# Shaping a minibinder against deoxyribose-phosphate aldolase

The target is deoxyribose-phosphate aldolase from Enterobacteriaceae, possibly only part of the full protein. Its site offers a strand available for backbone pairing, a largely nonpolar helix face beside it, and an extended loop near the N-terminus.

Target sequence: MTSKSRWQKPVRQSPTVQMKLTLCFPYRALMAGNEQVGFDLVKACKEACAAANVLLKVIIETGELKDEALIRKASEISIKAGADFIKTSTGKVAVNATPESARIMMEVIRDMGVEKTVGFKPAGGVRTAEDAQKYLAIADELFGG

Starting binder, 73 residues: MKLRIYIYRDGGSVIIVIIRENGNSKKPIEFEFPPDNPEEMIEFVFSLNEDDEIEIIEFPDEEFRDLFEEYEA

Predicted starting complex, target first:
């Protein structure tokens, strides 16, 4: 029993979420050795998003990349080109977010020093509080206090 | 640490964005929950560290807010 809320809650019901546009990174081109295509596409999309005051979320499709080096490279390219969020998966492939792939992507954010401005989204298979907590725990380890 | 939390609907899903603030550092993480059991997202919010200063900036609608407040009671 407690009569006191542990959180501050909104006084008004006025949702103010900023729009986000989602782009799928051209991961097949990267797998074929072409880094420039991904950079150019993300950069062009970010320029359009910035002009419209919309955030850009880039899906790298970790389940198709599979390899740690490719996951790191796609993340790095997306961030350098201006992505506001990097996202693991579409949710429509056989393998989506895993603790391993999420850790790799969050390590890239940390290693590039962009944790203040680049967000992360593990996608596919987050159904329970426990599912979400395992990814939050990784973020807390890498970025928390 | 200060947590600023936005909860909104996107299509059929419920999205939660947690911005973890330490001074001027803002560390956004986003989760997407299926629409058929909003109690899991509410349970997730209630699982957050009690020592953090938590501000919920946005609920997706009044039904979600009402459910959240019922869970709190």
């Amino acid at each position: 029993m407690t009569s006191k809320s542990r959180w501050q809650k909104p006084v008004r019901q006025s949702p103010t979420v900023q729009m986000k546009l989602t782009l799928c990174f051209p991961y097949r081109a990267l797998m074929a050795g072409n880094e420039q295509v991904g950079f150019d596409l993300v950069k062009a999309c970010k320029e359009a998003c910035a002009a419209a005051n919309v955030l850009l979320k880039v899906i790298i499709e970790t389940g198709e990349l599979k390899d740690e080096a490719l996951i790191r490279k796609a993340s790095e390219i997306s961030i350098k080109a201006g992505a506001d969020f990097i996202k693991t998966s579409t949710g429509k492939v056989a393998v989506n977010a895993t603790p391993e792939s999420a850790r790799i992507m969050m390590e890239v954010i940390r290693d590039m020093g962009v944790e203040k401005t680049v967000g992360f989204k593990p996608a596919g298979g987050v159904r329970t509080a426990e599912d979400a907590q395992k990814y939050l725990a990784i973020a807390d380890e890498l970025f928390g206090g | 640490m200060k947590l600023r939390i936005y909860i909104y609907r996107d299509g059929g899903s419920v999205i939660i964005v947690i911005i973890r603030e330490n001074g001027n550092s803002k560390k956004p993480i986003e989760f997407e929950f299926p629409p058929d059991n909003p109690e899991e997202m509410i349970e997730f919010v209630f699982s957050l560290n009690e020592d953090d200063e938590i501000e919920i900036i946005e609920f997706p609608d009044e039904e979600f807010r009402d459910l959240f407040e019922e869970y709190e009671a």

All structures and changes in binding described here are computed predictions, not measurements. Each variant is made from the best design so far, called the template.

## The binder's third strand and its neighbours

The first variant changes K to F at position 27 and E to Q at position 58. Binder K27, in the third strand, touches target E115 and F143, while loop residue E58 meets target P15 and T16. The result is a stronger predicted hit than the template. F27 reaches further target residues, including M106, I109, F120 and A139, while Q58 makes only glancing contact. Filling a nonpolar pocket probably helps, though neither edit is isolated. Both carry forward.

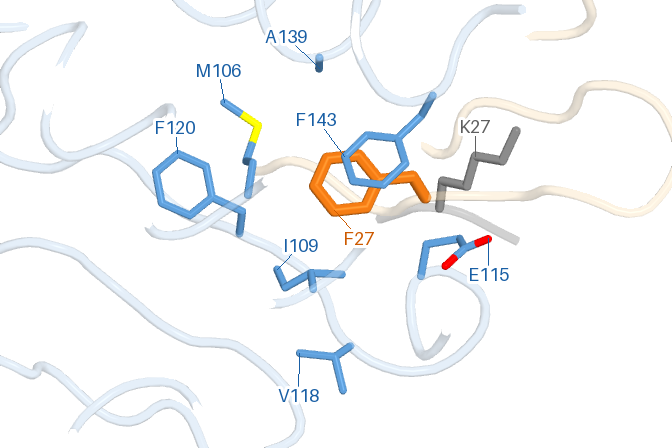
K to F at position 27 among target M106, I109, F120 and F143, with the old side chain gray, the new orange and target residues blue. Only one of the repeated predictions is pictured each time, with dashes for its possible hydrogen bonds; the text counts only contacts that most of the models share.

Next come K to M at position 26 and P to T at position 34. Binder K26 pairs its backbone with target K116, and P34 rests on target R127. With these edits, recognition is predicted to deteriorate. M26 only grazes the target and T34 loses its hold, so either could be responsible.

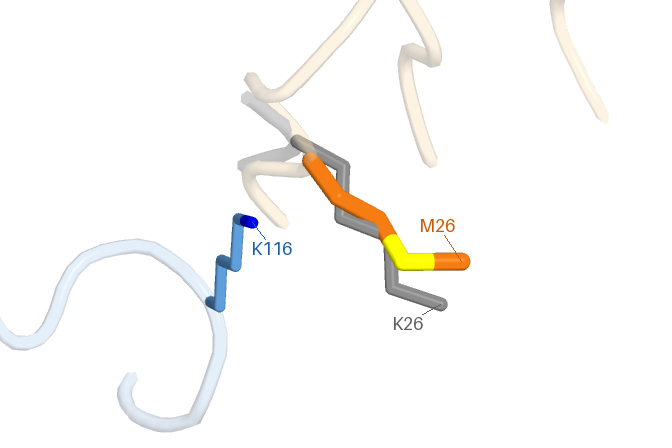
K to M at position 26, beside target K116.

Another variant combines K to F at position 26, beside target K116, with F to T at position 33, whose ring covers target V126, R127, T128 and A132. The pair makes the modelled binder far less sticky. F26 leans on target K116, but T33 disengages and the binder shifts. Losing the ring plausibly unseats this end of the strand.

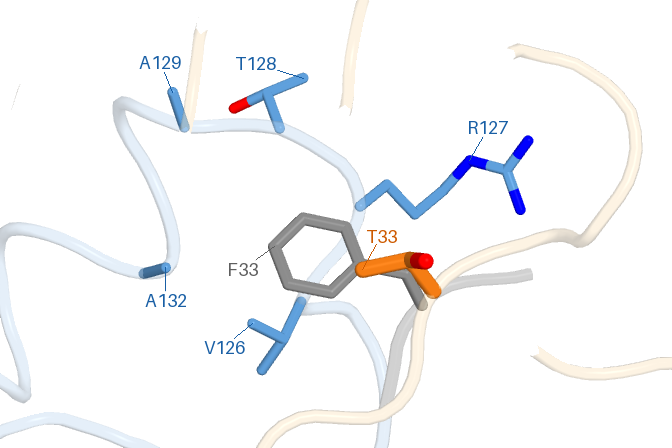
F to T at position 33, near target V126, R127, T128 and A132.

F to Y at position 31 comes with F to W at position 46. Binder F31 sits among target P122, A132, Y135 and L136, while F46, in the first helix, touches target W7. This is a weaker predicted hit. Y31 hydrogen-bonds to the target helix backbone, and W46 loses contact. Burying a hydroxyl may cost more than those bonds repay, but the bulkier tryptophan is also suspect.

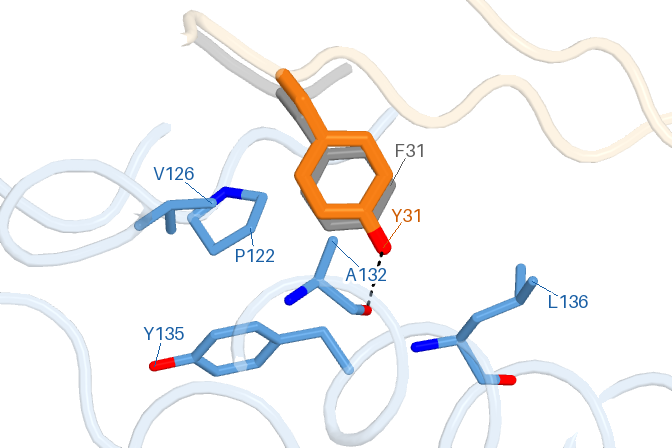
F to Y at position 31, among target P122, A132, Y135 and L136.

K to E at position 26 reverses the charge of the residue paired with target K116. Recognition is expected to continue essentially unaltered, and the template stays. E26 keeps the backbone hydrogen bond, suggesting that charge matters little here.

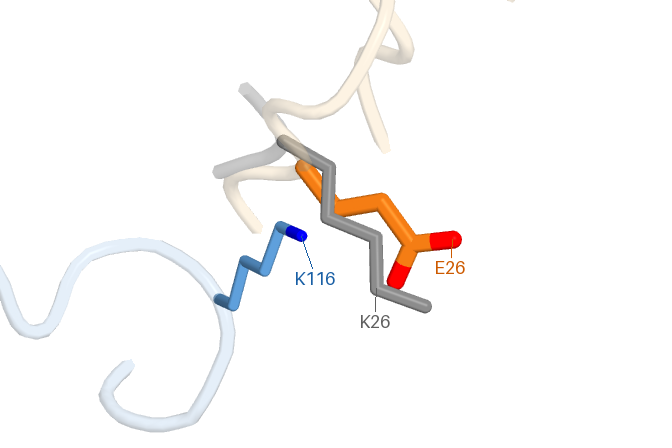
K to E at position 26, beside target K116.

F to Y at position 31 returns, now with Q to A at position 58. The old ring lies against the target helix, and binder Q58 skims target P15 through V17. The binder becomes far less sticky in the prediction. It cannot be placed reliably, so no contacts explain the drop.

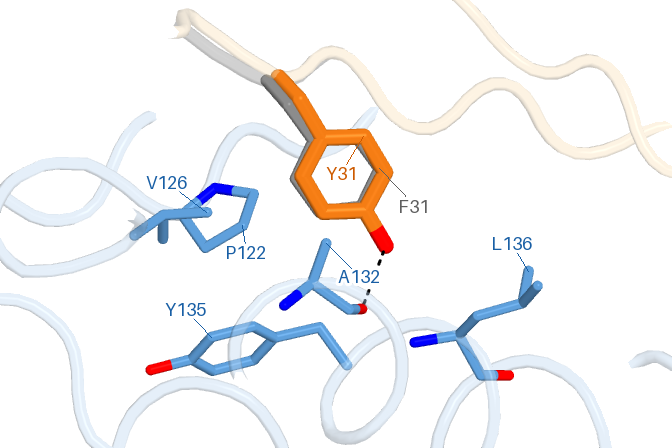
F to Y at position 31, with target P122, V126, A132, Y135 and L136.

In the binder's first helix, F to Q at position 44 replaces a ring spanning target A129, A132, Q133 and L136. The predicted hit is far weaker. Of those partners, Q44 keeps only A129. A flexible polar amide is probably a poor cover for this mostly nonpolar surface.

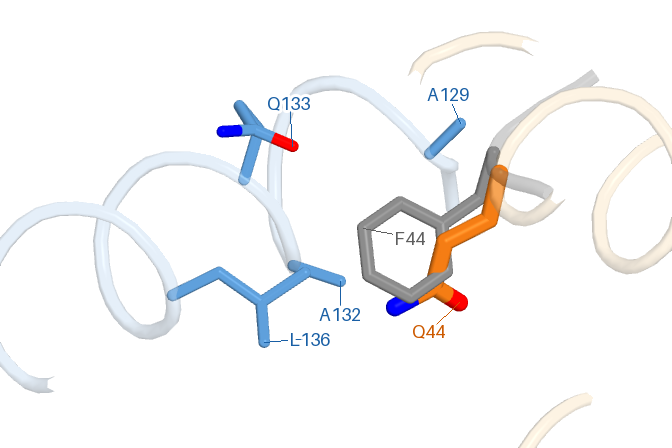
F to Q at position 44, facing target A129, A132, Q133 and L136.

Back on the strand, P to S at position 28 joins E to L at position 30. Binder P28 touches target F85 and G119, while E30 forms salt bridges with target K20, K57 and K121. Should both edits be made, recognition is predicted to improve. Both positions keep their backbone bonds to target F120, and L30 nestles against target K20, F85 and K121. Lysines have long hydrocarbon stems, so nonpolar contact may outweigh the lost bridges; serine may also relax the strand. Both edits enter the template.

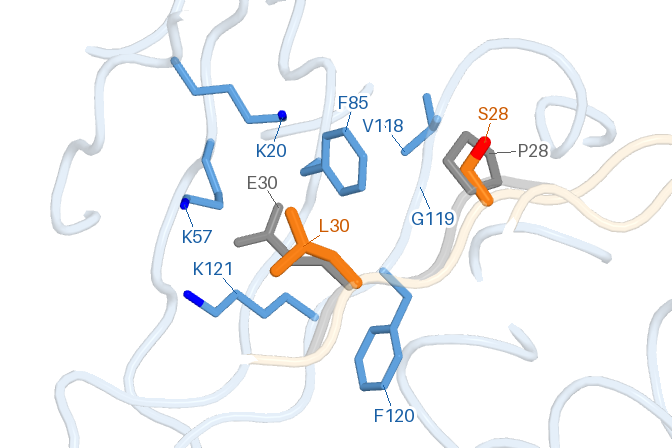
E to L at position 30 and P to S at position 28, near target K20, K57, F85, F120 and K121.

## Along the target's N-terminal loop

F to V at position 68 alters a second-helix residue touching target W7. The edit leaves the modelled binder less sticky. V68 still reaches that tryptophan, but binder F59 loses target W7 and P10. The larger ring may support the surrounding cluster.

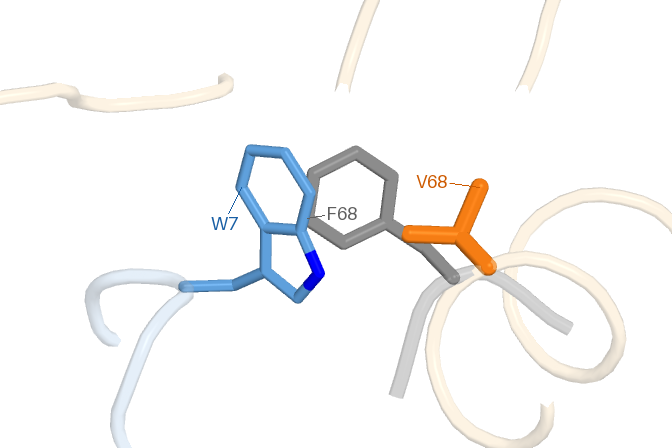
F to V at position 68, beside target W7.

K to N at position 26 accompanies F to Q at position 59. Binder K26 touches target K116, and loop residue F59 lies against target W7 and P10. The computed hit is weaker. N26 makes only faint contact, while Q59 hydrogen-bonds to the backbone of target W7 but leaves P10. That bond may not replace the ring's nonpolar coverage.

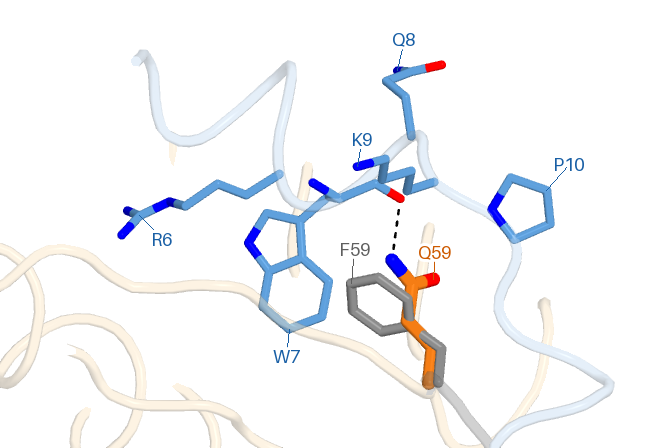
F to Q at position 59, along target R6 through P10.

The next edits are E to M at position 43, which touches target A129, and Q to G at position 58, which currently lacks a consistent partner. Recognition is expected to deteriorate. M43 and G58 merely brush target A129 and V11 respectively, and binder F59 loses its partners. Glycine's flexibility could be loosening the loop.

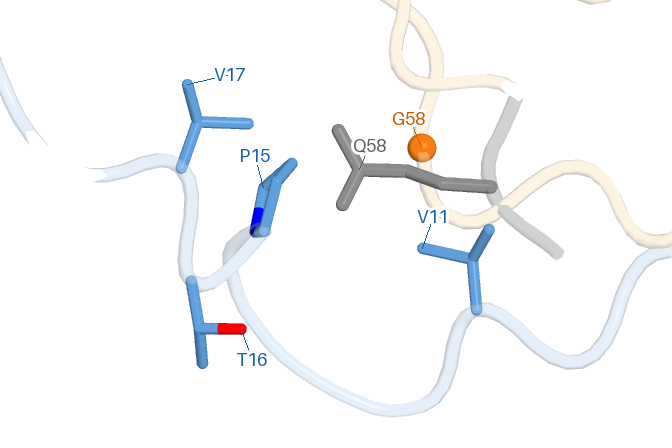
Q to G at position 58, near target V11, P15, T16 and V17.

I to T at position 54 is paired with F to L at position 59. Binder I54, in the fourth strand, grazes target R6 and W7, while F59 meets target W7 and P10. Predicted stickiness falls. The binder shifts, with T54 brushing target K9 and L59 meeting target S14, T16 and V17. These side chains may hold the loop less well.

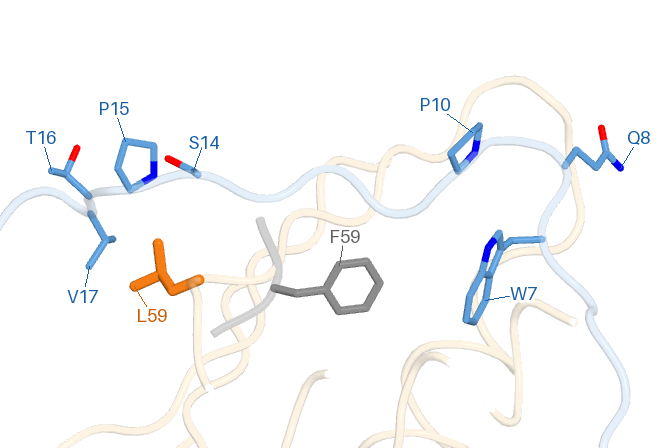
F to L at position 59, with target W7, P10, S14, T16 and V17.

## The target's helix face and the periphery

E to Y at position 43, next to target A129, comes with R to L at position 65, a second-helix residue with no lasting target contact. This is a far weaker predicted hit. Y43 hardly reaches target A129, L65 stays unengaged, and binder F44 and S47 both lose target Q133. The first helix may sit less well, though the contacts leave the size of the drop unexplained.

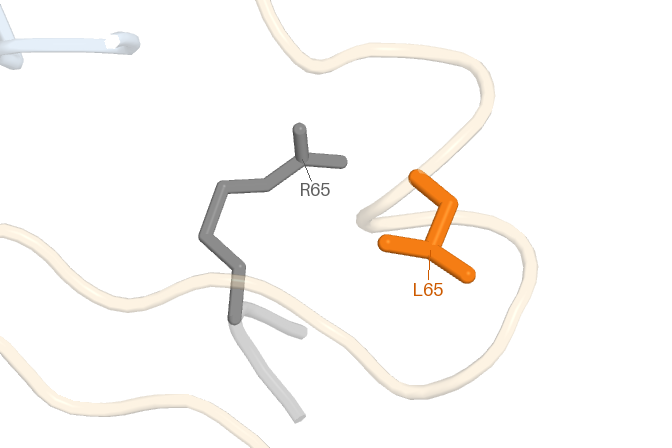
R to L at position 65, with the old binder laid onto the new pose.

I to A at position 29 trims a third-strand side chain lying against target F120, P122 and Y135. Should it be made, recognition is predicted to deteriorate sharply. A29 only skims target F120, probably leaving a gap where isoleucine fills nonpolar space.

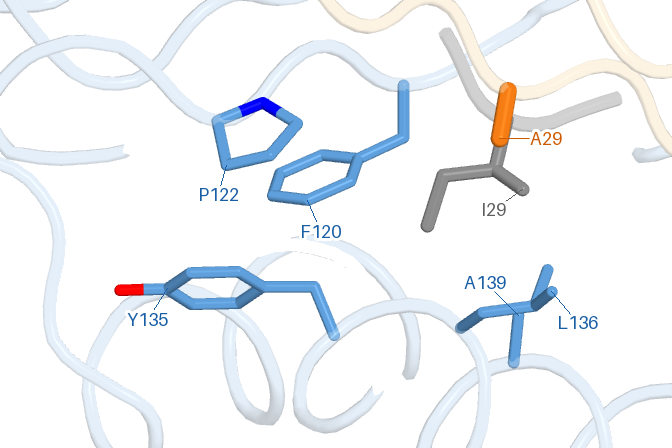
I to A at position 29, among target F120, P122 and Y135.

I to A at position 29, in that same pocket, is then combined with L to E at position 48, a loop residue grazing target L136. The modelled binder is again far less sticky than the template. No dependable placement emerges, and since the alanine is already costly alone, the glutamate's share is unknown.

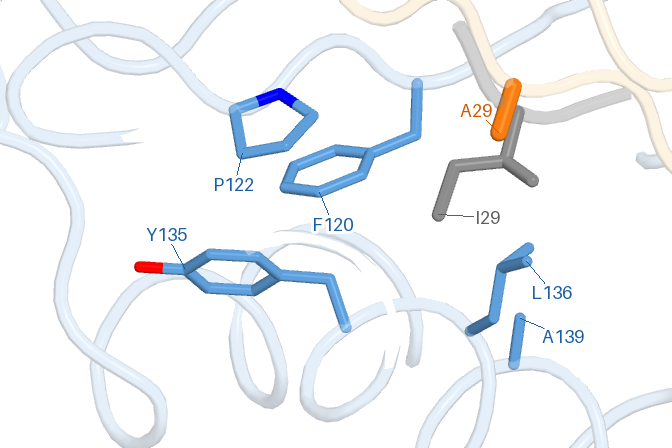
I to A at position 29, with target F120, P122, Y135, L136 and A139.

F to Y at position 44 comes with E to L at position 50. Binder F44 covers the target helix, and loop residue E50 just reaches target M1. The computed hit is far weaker. Y44 keeps target A129, A132 and L136 but loses Q133, while the backbone of L50 bonds to target R6. Position 44 may tolerate added polarity poorly, as with glutamine, but the edits cannot be separated.

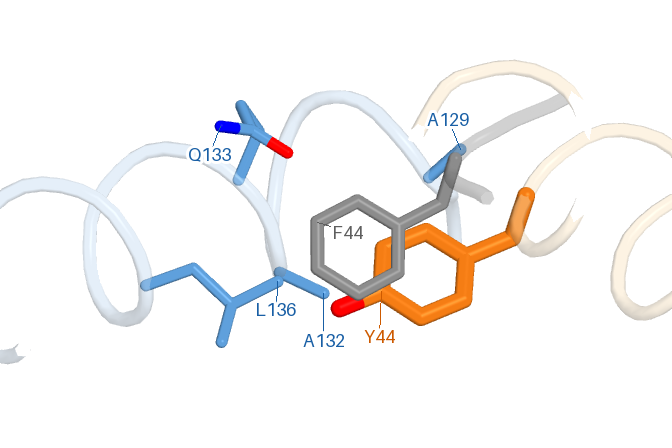
F to Y at position 44, facing target A129, A132, Q133 and L136.

Y to E at position 6 changes a first-strand residue with no regular target partner. Recognition is predicted to improve, and the edit is kept. E6 has no partner either, but binder V45, I54 and I56 gain contacts with target W7, Q8 and P10 respectively, while binder F59 loses target W7. The effect appears indirect, and its cause is unclear.

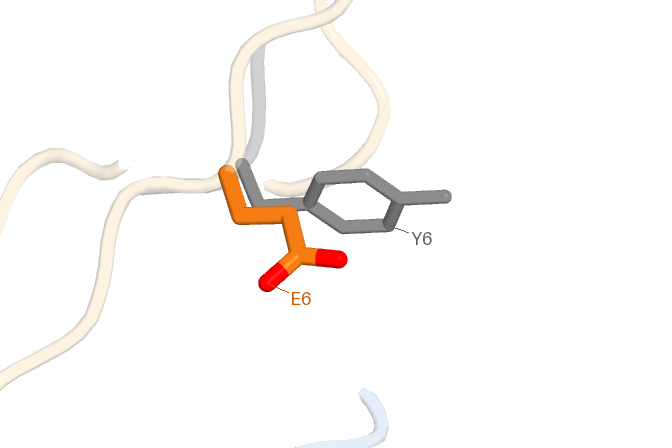
Y to E at position 6, with no target residue near enough to draw.

## The interface as a whole

The best design carries E6, F27, S28, L30 and Q58, and is predicted to bind far better than the starting binder, with a confidently modelled interface.

Final sequence: MKLRIEIYRDGGSVIIVIIRENGNSKFSILFEFPPDNPEEMIEFVFSLNEDDEIEIIQFPDEEFRDLFEEYEA

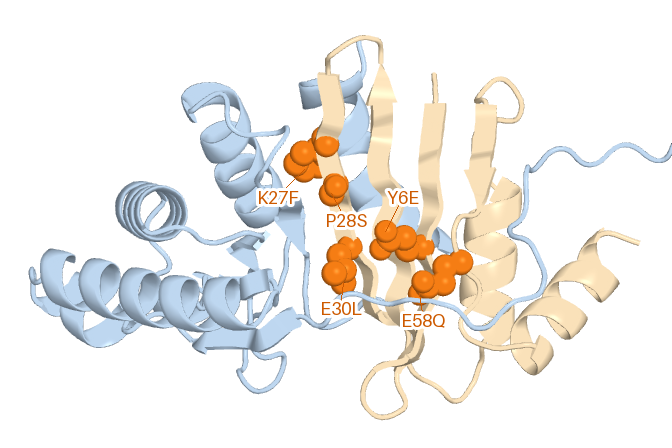
The final complex, with the target pale blue, the binder pale orange and side chains that differ from the start as orange spheres.

The predictions favor a binder strand that pairs with the backbone of target F120 and presents substantial nonpolar side chains: F27, I29, L30, F31 and F33. Binder F44 extends that surface over the target helix, while F46, F59 and F68 meet the loop around target W7 and P10. Single edits support I29, F44 and F68 most directly; evidence for the others comes from pairs.

Around this core, the modelled binder keeps salt bridges from R20 to target D140, from E32 to target K121, and from its acidic second helix to target K9 and R12. Binder position 26 accepts either charge, and position 6 favors glutamate over tyrosine. The predictions argue against shrinking the nonpolar anchors or adding polar groups to them, even through an edit as modest as phenylalanine to tyrosine.